A phenylalanine lies among glutamates on the helical face of our target, a DUF1311 domain-containing protein from Cyanobacteriota. Farther along that face, the charged surface gives way to a patch rich in leucine and alanine. We start with a 76-residue minibinder that lays its first helix across both regions. Every structure and outcome here is computed rather than measured, reflecting a model's assessment of the interface.

Target sequence: MQANSANSSSQSNPRSGAIDCSNPQTQQEMNQCAAQGYENADRELQAMYQQMQGQMSDNARSQLETAQKEWVEFRTAECHLEAKANEGGSMYPTVLYRCMERVTRDRMKQLQEQVNVKRQIVN

Starting binder: MMSDEAKEEFIQRQVRRFRNMLKQAVRFFFIELDWANGGLDDDEDQKEQEELQEELMEEADKAVDEFEKKLREALA

The two are predicted to dock like this:
Amino acid sequence: MQANSANSSSQSNPRSGAIDCSNPQTQQEMNQCAAQGYENADRELQAMYQQMQGQMSDNARSQLETAQKEWVEFRTAECHLEAKANEGGSMYPTVLYRCMERVTRDRMKQLQEQVNVKRQIVN
Amino acid sequence: MMSDEAKEEFIQRQVRRFRNMLKQAVRFFFIELDWANGGLDDDEDQKEQEELQEELMEEADKAVDEFEKKLREALA
């Protein structure tokens, strides 16, 4: 039974400070991988959001900013509720970040549909 | 079977999802309207759009309140 998070040779992933998330083996690894998945999705969402804003009038940009702020608050509330039963436990970060990744990728689909609508309207 | 706490959490989740859907729809309606107008609104058009948006957001808030009331009645 593994007693320590560092039972493997410590510091000795010379290729990354990140774990290989194709098959995490511990709860700590699962938590880190869930966080990484969310961070990747959030980074992709932020890039999409910024691209949309770059081609908008000031009024549309302001509306999108407010919509995104409201949605971020929604994501936070939705996923903390989903993870509530695990609060204080070792699985909490995994449940939380998997929810946050899922909701973020759903948002990316919604925003892509809006980009498609713009192309039809402007053309 | 469902505790009062679980029931409350279920209701709050549904209300939050409904609120988000309605308010996001209103915001994207105004984004699409701006795209259709080519972003050429003058100050008077922008003021009218802002007033309509405020009215629609107020109606959305009322709809969310009524949805919550009916949901609580149904689950009582």
């Amino acid at each position: 039974m593994q007693a320590n998070s560092a039972n493997s040779s410590s510091q000795s992933n010379p290729r990354s400070g990140a774990i290989d998330c194709s098959n995490p083996q511990t709860q700590q690894e699962m938590n880190q991988c869930a966080a990484q998945g969310y961070e990747n999705a959030d980074r992709e969402l932020q890039a999409m959001y910024q691209q949309m804003q770059g081609q908008m009038s000031d009024n549309a940009r302001s509306q999108l900013e407010t919509a995104q702020k409201e949605w971020v608050e929604f994501r936070t509330a939705e996923c903390h509720l989903e993870a509530k039963a695990n609060e204080g436990g070792s699985m909490y970060p995994t449940v939380l970040y998997r929810c946050m990744e899922r909701v973020t990728r759903d948002r990316m689909k919604q925003l892509q549909e809006q980009v498609n609508v713009k192309r039809q309207i402007v053309n | 079977m469902m505790s009062d706490e679980a029931k409350e959490e279920f209701i709050q989740r549904q209300v939050r999802r409904f609120r988000n859907m309605l308010k996001q729809a209103v915001r994207f309606f105004f984004i699409e309207l701006d795209w259709a107008n080519g972003g050429l609104d003058d100050d008077e058009d922008q003021k009218e759009q802002e007033e309509l948006q405020e009215e629609l957001m107020e109606e959305a808030d009322k709809a969310v309140d009524e949805f919550e009331k009916k949901l609580r009645e149904a689950l009582a």

In the starting model, binder Arg16, Arg17 and Asn20 surround that phenylalanine, the target's Phe74. Binder Gln24 and Arg27 meet the target around Ala67 and Glu70, while binder Phe28, Ile31 and Trp35 cover the greasier end. Each variant mutates the incumbent, the best binder so far, and is compared with it. Mutations carry forward only when a variant takes its place.

Gln24Glu with Asp34Glu is predicted to be very harmful. Binder Gln24 rests on target Ala67 and hydrogen bonds to its backbone, as well as to target Glu70 and Arg107. Glutamate forms a salt bridge with that arginine but loses the rest, plausibly because it cannot donate hydrogen bonds as an amide does. Binder Glu34 keeps the bond to target Ser57 and shifts from Ala60 to Asn59, so it may share the blame.

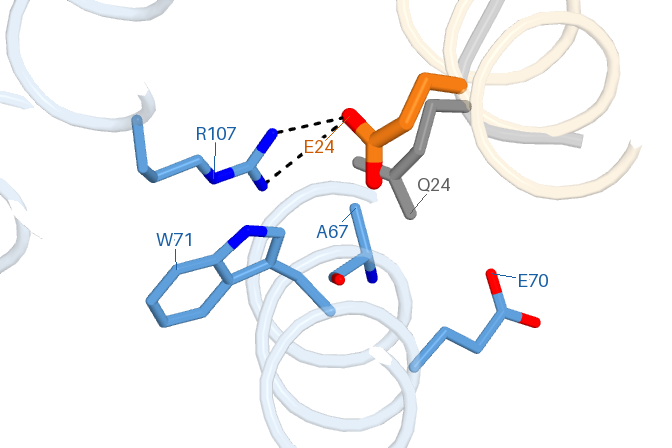
Gln24Glu, with the old side chain in gray, the new one in orange, and target Ala67, Glu70, Trp71 and Arg107 in blue. Only one of the repeated predictions is pictured each time, with dashes for its possible hydrogen bonds; some don't hold up in repeat predictions, and the text doesn't count them.

Arg13Tyr with Gln53Glu is predicted to be harmless, with no real gain. The tyrosine retains arginine's contact with target Leu81 and also leans on Glu78, while binder Glu53 still hydrogen bonds to target Gln63. Both replacements appear able to do the old jobs.

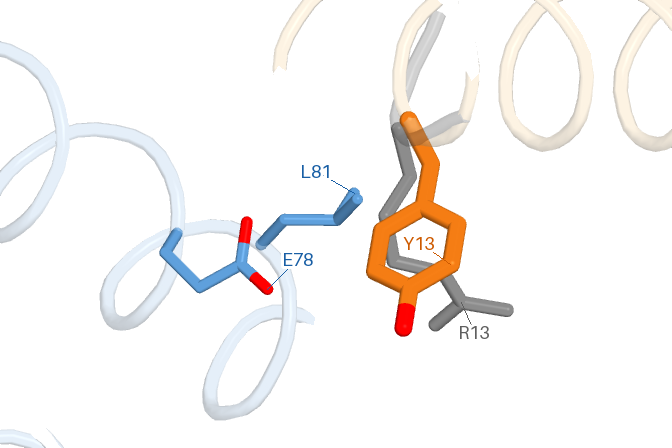
Arg13Tyr beside target Glu78 and Leu81.

The pairing of Glu32Gln and Trp35Gln is computed to be neutral. The tryptophan had spread across target Met56, Gln114, Lys118 and Ile121, whereas its replacement only grazes the surface. Binder Gln32 trades contact with target Val117 for a hydrogen bond to the backbone of target Gln114. Either that bond compensates, or the large ring contributes less than its size suggests.

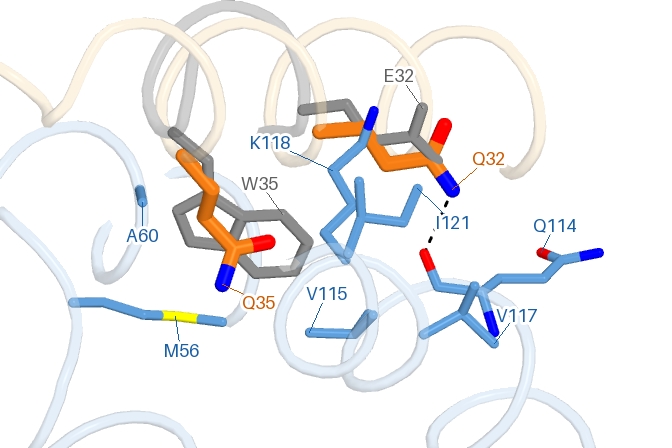
Trp35Gln and Glu32Gln with target Met56, Gln114, Val117, Lys118 and Ile121.

Gln24Asp plus Glu32Asp is predicted to destabilize the complex. Binder Asp24 pairs with target Arg107 and bonds to Gln110, but gives up the target's Ala67 and Glu70. Binder Asp32 no longer reaches target Val117. Both side chains are shorter, and the new polar contacts apparently do not repay what is lost.

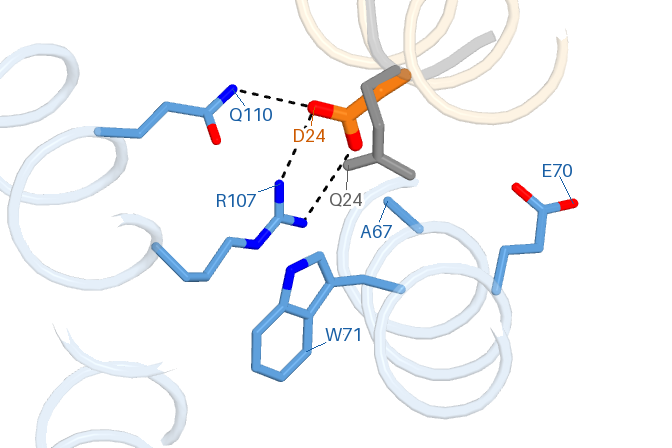
Gln24Asp among target Ala67, Glu70, Arg107 and Gln110.

Phe28Leu with Glu32Met is computed to be strongly unfavorable. The binder's phenylalanine nestles against target Leu64, Leu111 and Gln114, while leucine makes only glancing contact nearby. The methionine lies against target Gln114 and Val117, so the vacated hydrophobic patch is the likelier culprit.

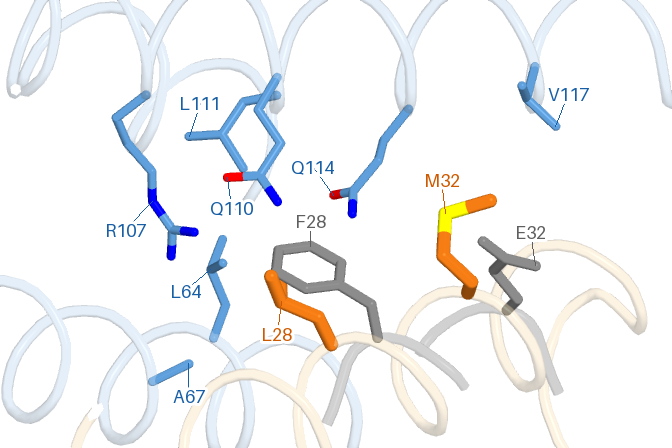
Phe28Leu and Glu32Met with target Leu64, Leu111, Gln114 and Val117.

Together, Glu9Tyr, Arg13Phe and Gln24Glu are predicted to destabilize the complex severely. Both new rings touch target Leu81, but binder position 9 loses its salt bridge to target Lys84. Binder Glu24 again pairs with target Arg107, and here sits close to the like charge of target Glu70. A spot flanked by opposite charges seems better suited to a neutral amide.

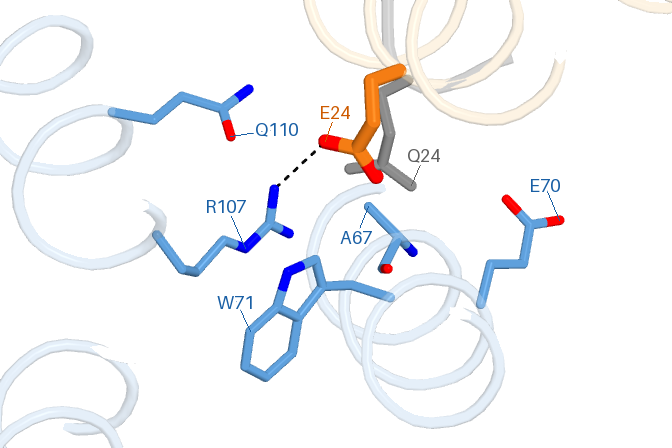
Gln24Glu with target Ala67, Glu70, Arg107 and Gln110.

Arg27Ile with Asp61Glu is predicted to leave stability about the same. The arginine's salt bridge to target Glu70 and hydrogen bond to Gln63 disappear, yet isoleucine still covers target Thr66 and Ala67 and rests against Gln63. Binder position 61 has no lasting contact either way. Much of the arginine's value may therefore lie in the packing of its hydrocarbon stem.

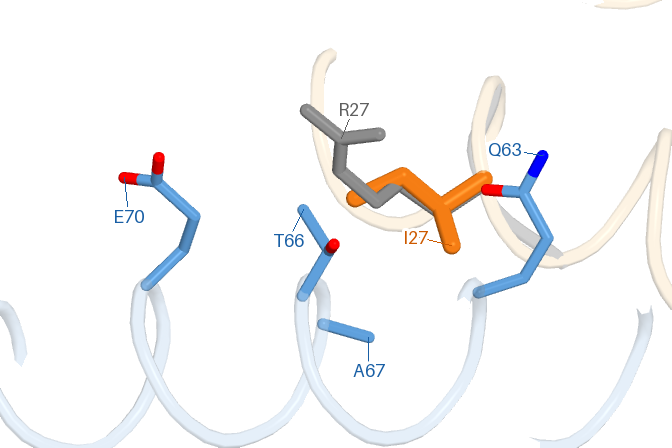
Arg27Ile against target Gln63, Thr66, Ala67 and Glu70.

Arg13Ile and Phe28Tyr together are predicted to be harmful. Isoleucine keeps the contact with target Leu81, and tyrosine keeps the old ring's partners while adding a hydrogen bond to target Arg107. Those contacts do not explain the decline, though elsewhere binder Glu9 loses its packing against target Lys84, and binder Trp35 against target Ile121.

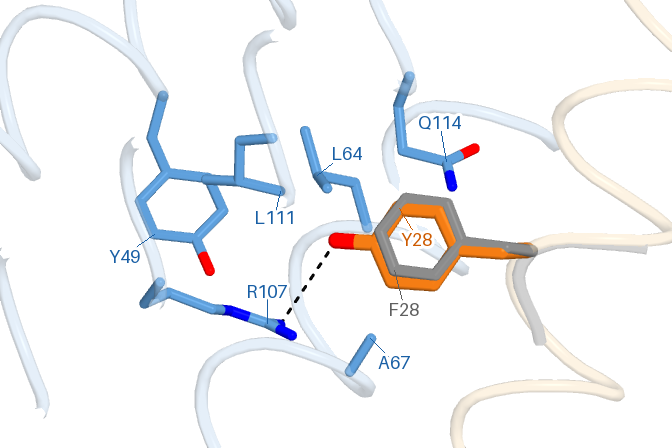
Phe28Tyr among target Leu64, Arg107, Leu111 and Gln114.

The variant carrying Arg27Lys, Glu32Tyr and Ala36Leu is computed to be unfavorable. Lysine preserves the charge but touches only target Ala67, letting go of Gln63, Thr66 and Glu70. The tyrosine stays on target Val117, and the leucine settles against target Ile121 as binder Trp35 leaves it. Thinner packing at binder position 27 is one plausible cause.

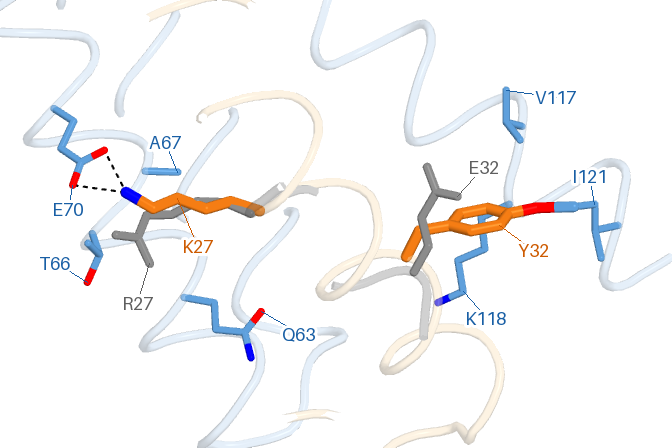
Arg27Lys and Glu32Tyr with target Gln63, Thr66, Ala67, Glu70 and Val117.

Gln24Ser with Arg27Asn is predicted to be highly destabilizing. Serine holds on only to target Arg107, and asparagine only to target Ala67. Binder Phe28 also slips off target Leu64. These residues are still polar, but probably too short to span the middle of the site.

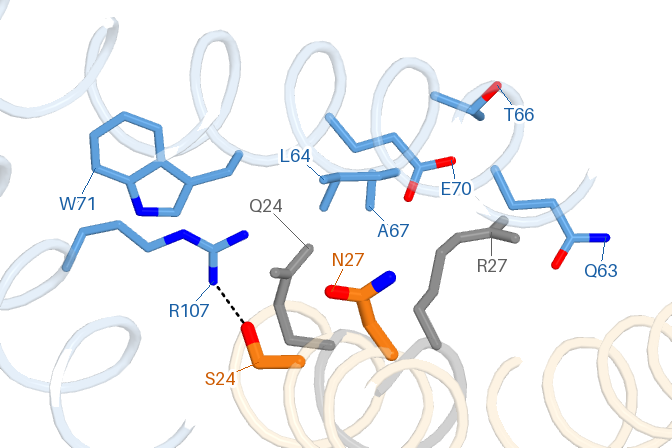
Arg27Asn and Gln24Ser with target Gln63, Ala67, Glu70 and Arg107.

Combining Arg13Asn, Asn20Gly and Arg27Glu is computed to be very unfavorable. The model cannot place this binder reliably, so there are no new contacts to read. On chemical grounds, glycine removes the side chain that met target Phe74 and tends to weaken a helix, while the new glutamate would face target Glu70.

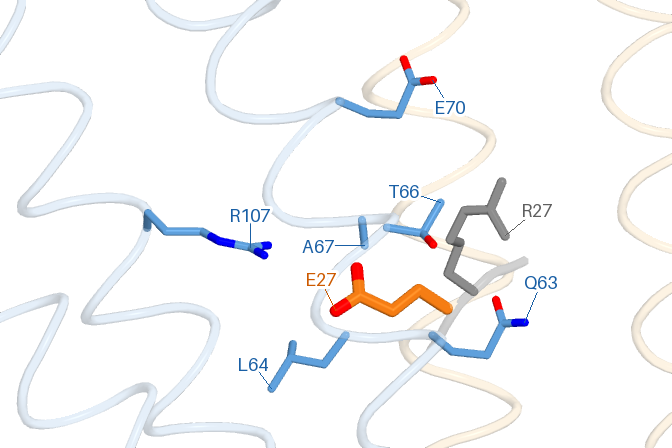
Arg27Glu with target Gln63, Thr66, Ala67 and Glu70.

Glu5Asn with Gln24Tyr is predicted to be severely harmful. Again, the binder's position is uncertain. The first mutation removes the charge that paired with target Lys84, and the second puts a bulky ring where an amide fitted between target Ala67, Glu70 and Arg107. Either could contribute.

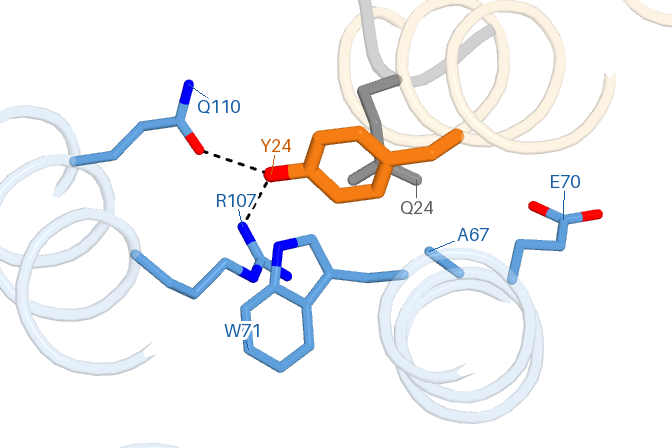
Gln24Tyr with target Ala67, Glu70, Trp71 and Arg107.

Asn20His, Lys23Arg and Glu32Arg are together predicted to stabilize the complex, and this variant becomes the incumbent. Histidine keeps the contact with target Phe74 and extends to Trp71, setting a ring against aromatic neighbors. Binder Arg23 forms a salt bridge with target Glu70, which the lysine only brushed. Binder Arg32 stays on target Val117 and adds a hydrogen bond to Gln114. Each mutation adds something while keeping its old partner, though none can be credited alone.

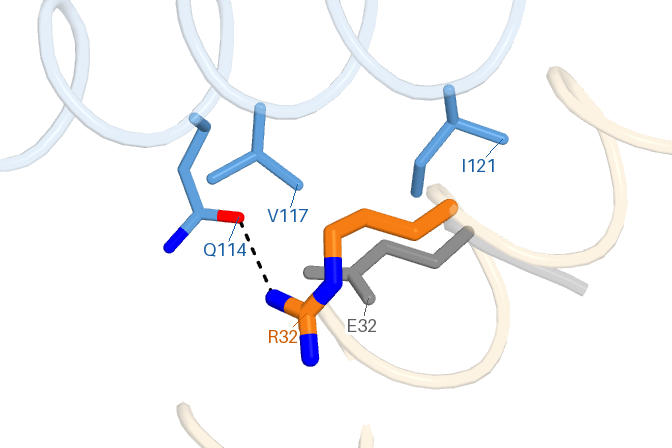
Glu32Arg beside target Gln114, Val117 and Ile121.

On this new background, Gln24Met, Arg27Gly and Phe28Leu are computed to be deeply unfavorable. No dependable arrangement of the complex emerges. The likely trouble is that the amide's hydrogen bonds, the arginine's packing and the aromatic ring all vanish from one short stretch of the binder.

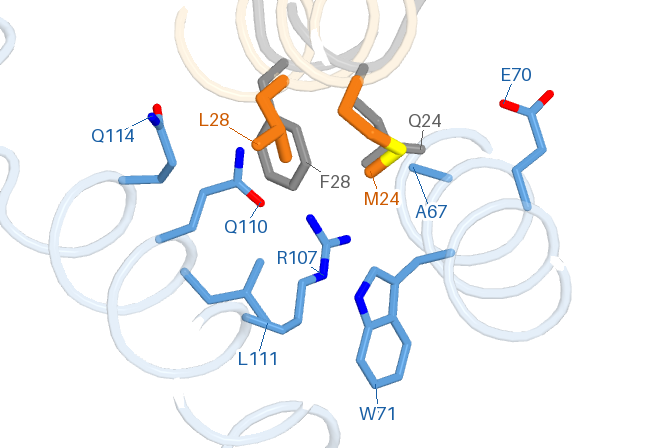
Gln24Met and Phe28Leu with target Ala67, Glu70, Arg107, Leu111 and Gln114.

Gln24Phe, Arg27Tyr and Ile31Thr are predicted to destabilize the complex greatly. Tyrosine preserves much of the arginine's footprint and hydrogen bonds to target Glu70. The new phenylalanine, however, merely leans on target Arg107, with none of glutamine's bonds. Threonine gives up target Gln63 and Leu64, and binder Phe28 loses that leucine too, suggesting damage to both the polar center and the hydrophobic patch.

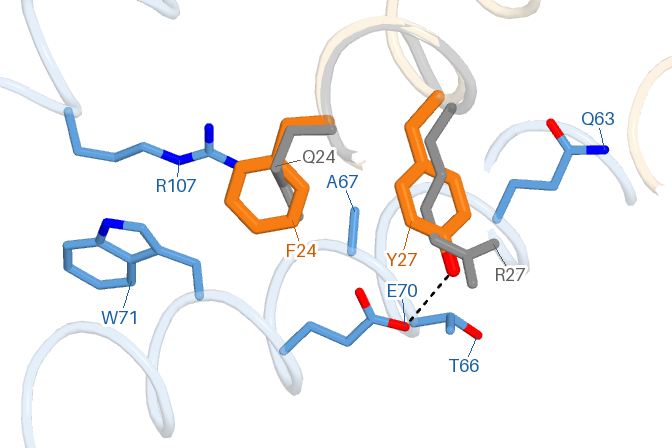
Arg27Tyr and Gln24Phe with target Thr66, Ala67, Glu70 and Arg107.

Phe30Leu with Gln49Met is predicted to be helpful, and both mutations join the incumbent. Leucine rests against target Gln63, whereas the phenylalanine had no consistent partner. Methionine makes no lasting contact, dropping glutamine's faint touch on target Asn59. Binder Ile31 also gains target Ala60, and binder Arg32 gains target Ile121. This end of the helix may be seating more closely, through either mutation or both.

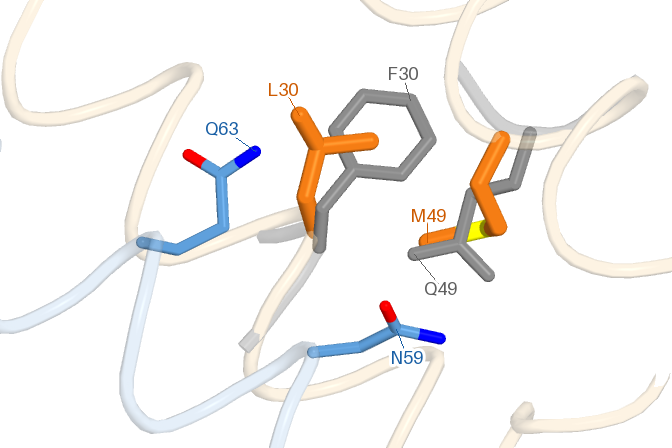
Phe30Leu and Gln49Met with target Asn59 and Gln63.

Ser3Thr with Glu58Lys is computed to make no real difference, so the incumbent stays. Neither binder position engages the target before or after, which may be why even a charge reversal is tolerated.

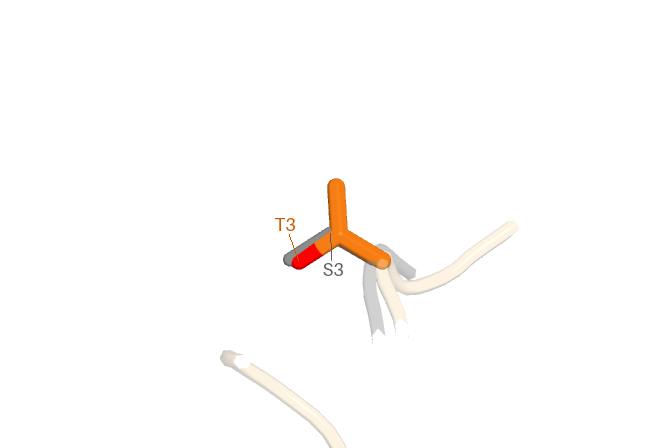
Ser3Thr, with no target residue near enough to be drawn.

Asp43Pro, Glu48Ala and Gln53Ser are predicted to be harmless, without displacing the incumbent. The first two positions have no steady partner on the target, and serine maintains the hydrogen bond to target Gln63. Contacts gained and lost along the binder's first helix appear to balance out.

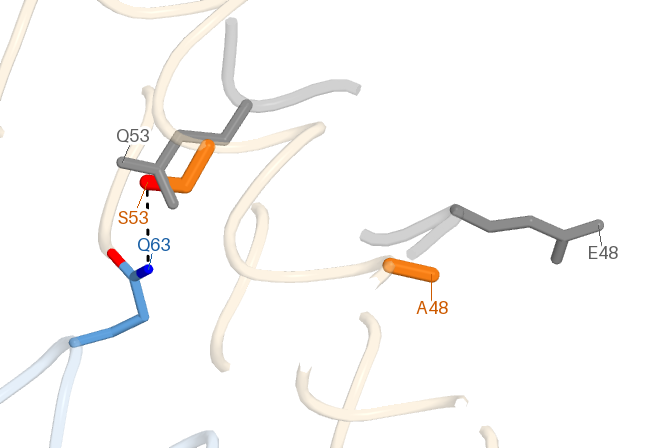
Gln53Ser and Glu48Ala with target Gln63.

The best design overall thus carries Asn20His, Lys23Arg, Phe30Leu, Glu32Arg and Gln49Met. It is predicted to bind better than the starting binder, and its interface is modelled with confidence.

Final binder: MMSDEAKEEFIQRQVRRFRHMLRQAVRFFLIRLDWANGGLDDDEDQKEMEELQEELMEEADKAVDEFEKKLREALA

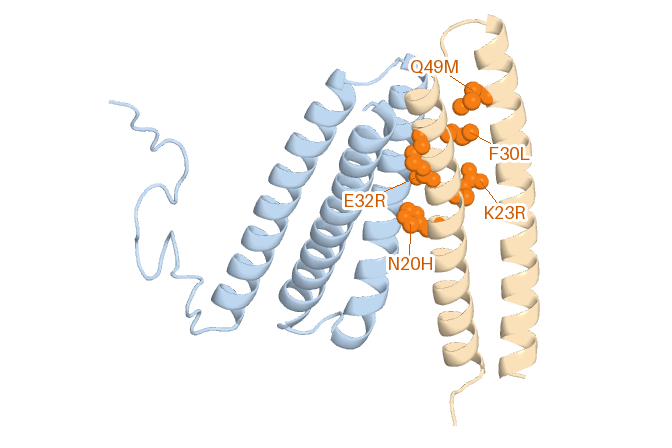
The whole final complex, with the target in pale blue, the binder in pale orange and the mutated side chains as orange spheres.

What the predictions favor against this target is a helix centered on glutamine at binder position 24 and phenylalanine at 28. The glutamine has the reach to donate and accept hydrogen bonds among target Ala67, Glu70 and Arg107. The phenylalanine covers target Leu64 and Leu111, with binder Ile31 alongside. Every variant that replaces Gln24 or Phe28 fares worse, although each also carries other mutations. Binder position 27 seems to need a side chain that lies across target Gln63, Thr66 and Ala67, as arginine and isoleucine do.

Around that center, the predictions favor a group of binder residues that arrived together: His20 against target Trp71 and Phe74, Arg23 facing target Glu70, and Arg32 beside target Gln114. They also favor binder Leu30 on target Gln63, accompanied by Met49. Binder positions 13, 35 and 53 appear more forgiving. The changes to avoid are an acid, a short side chain or a hydrophobic replacement at 24, leucine or tyrosine at 28, and combinations that thin the packing at 27 or 31.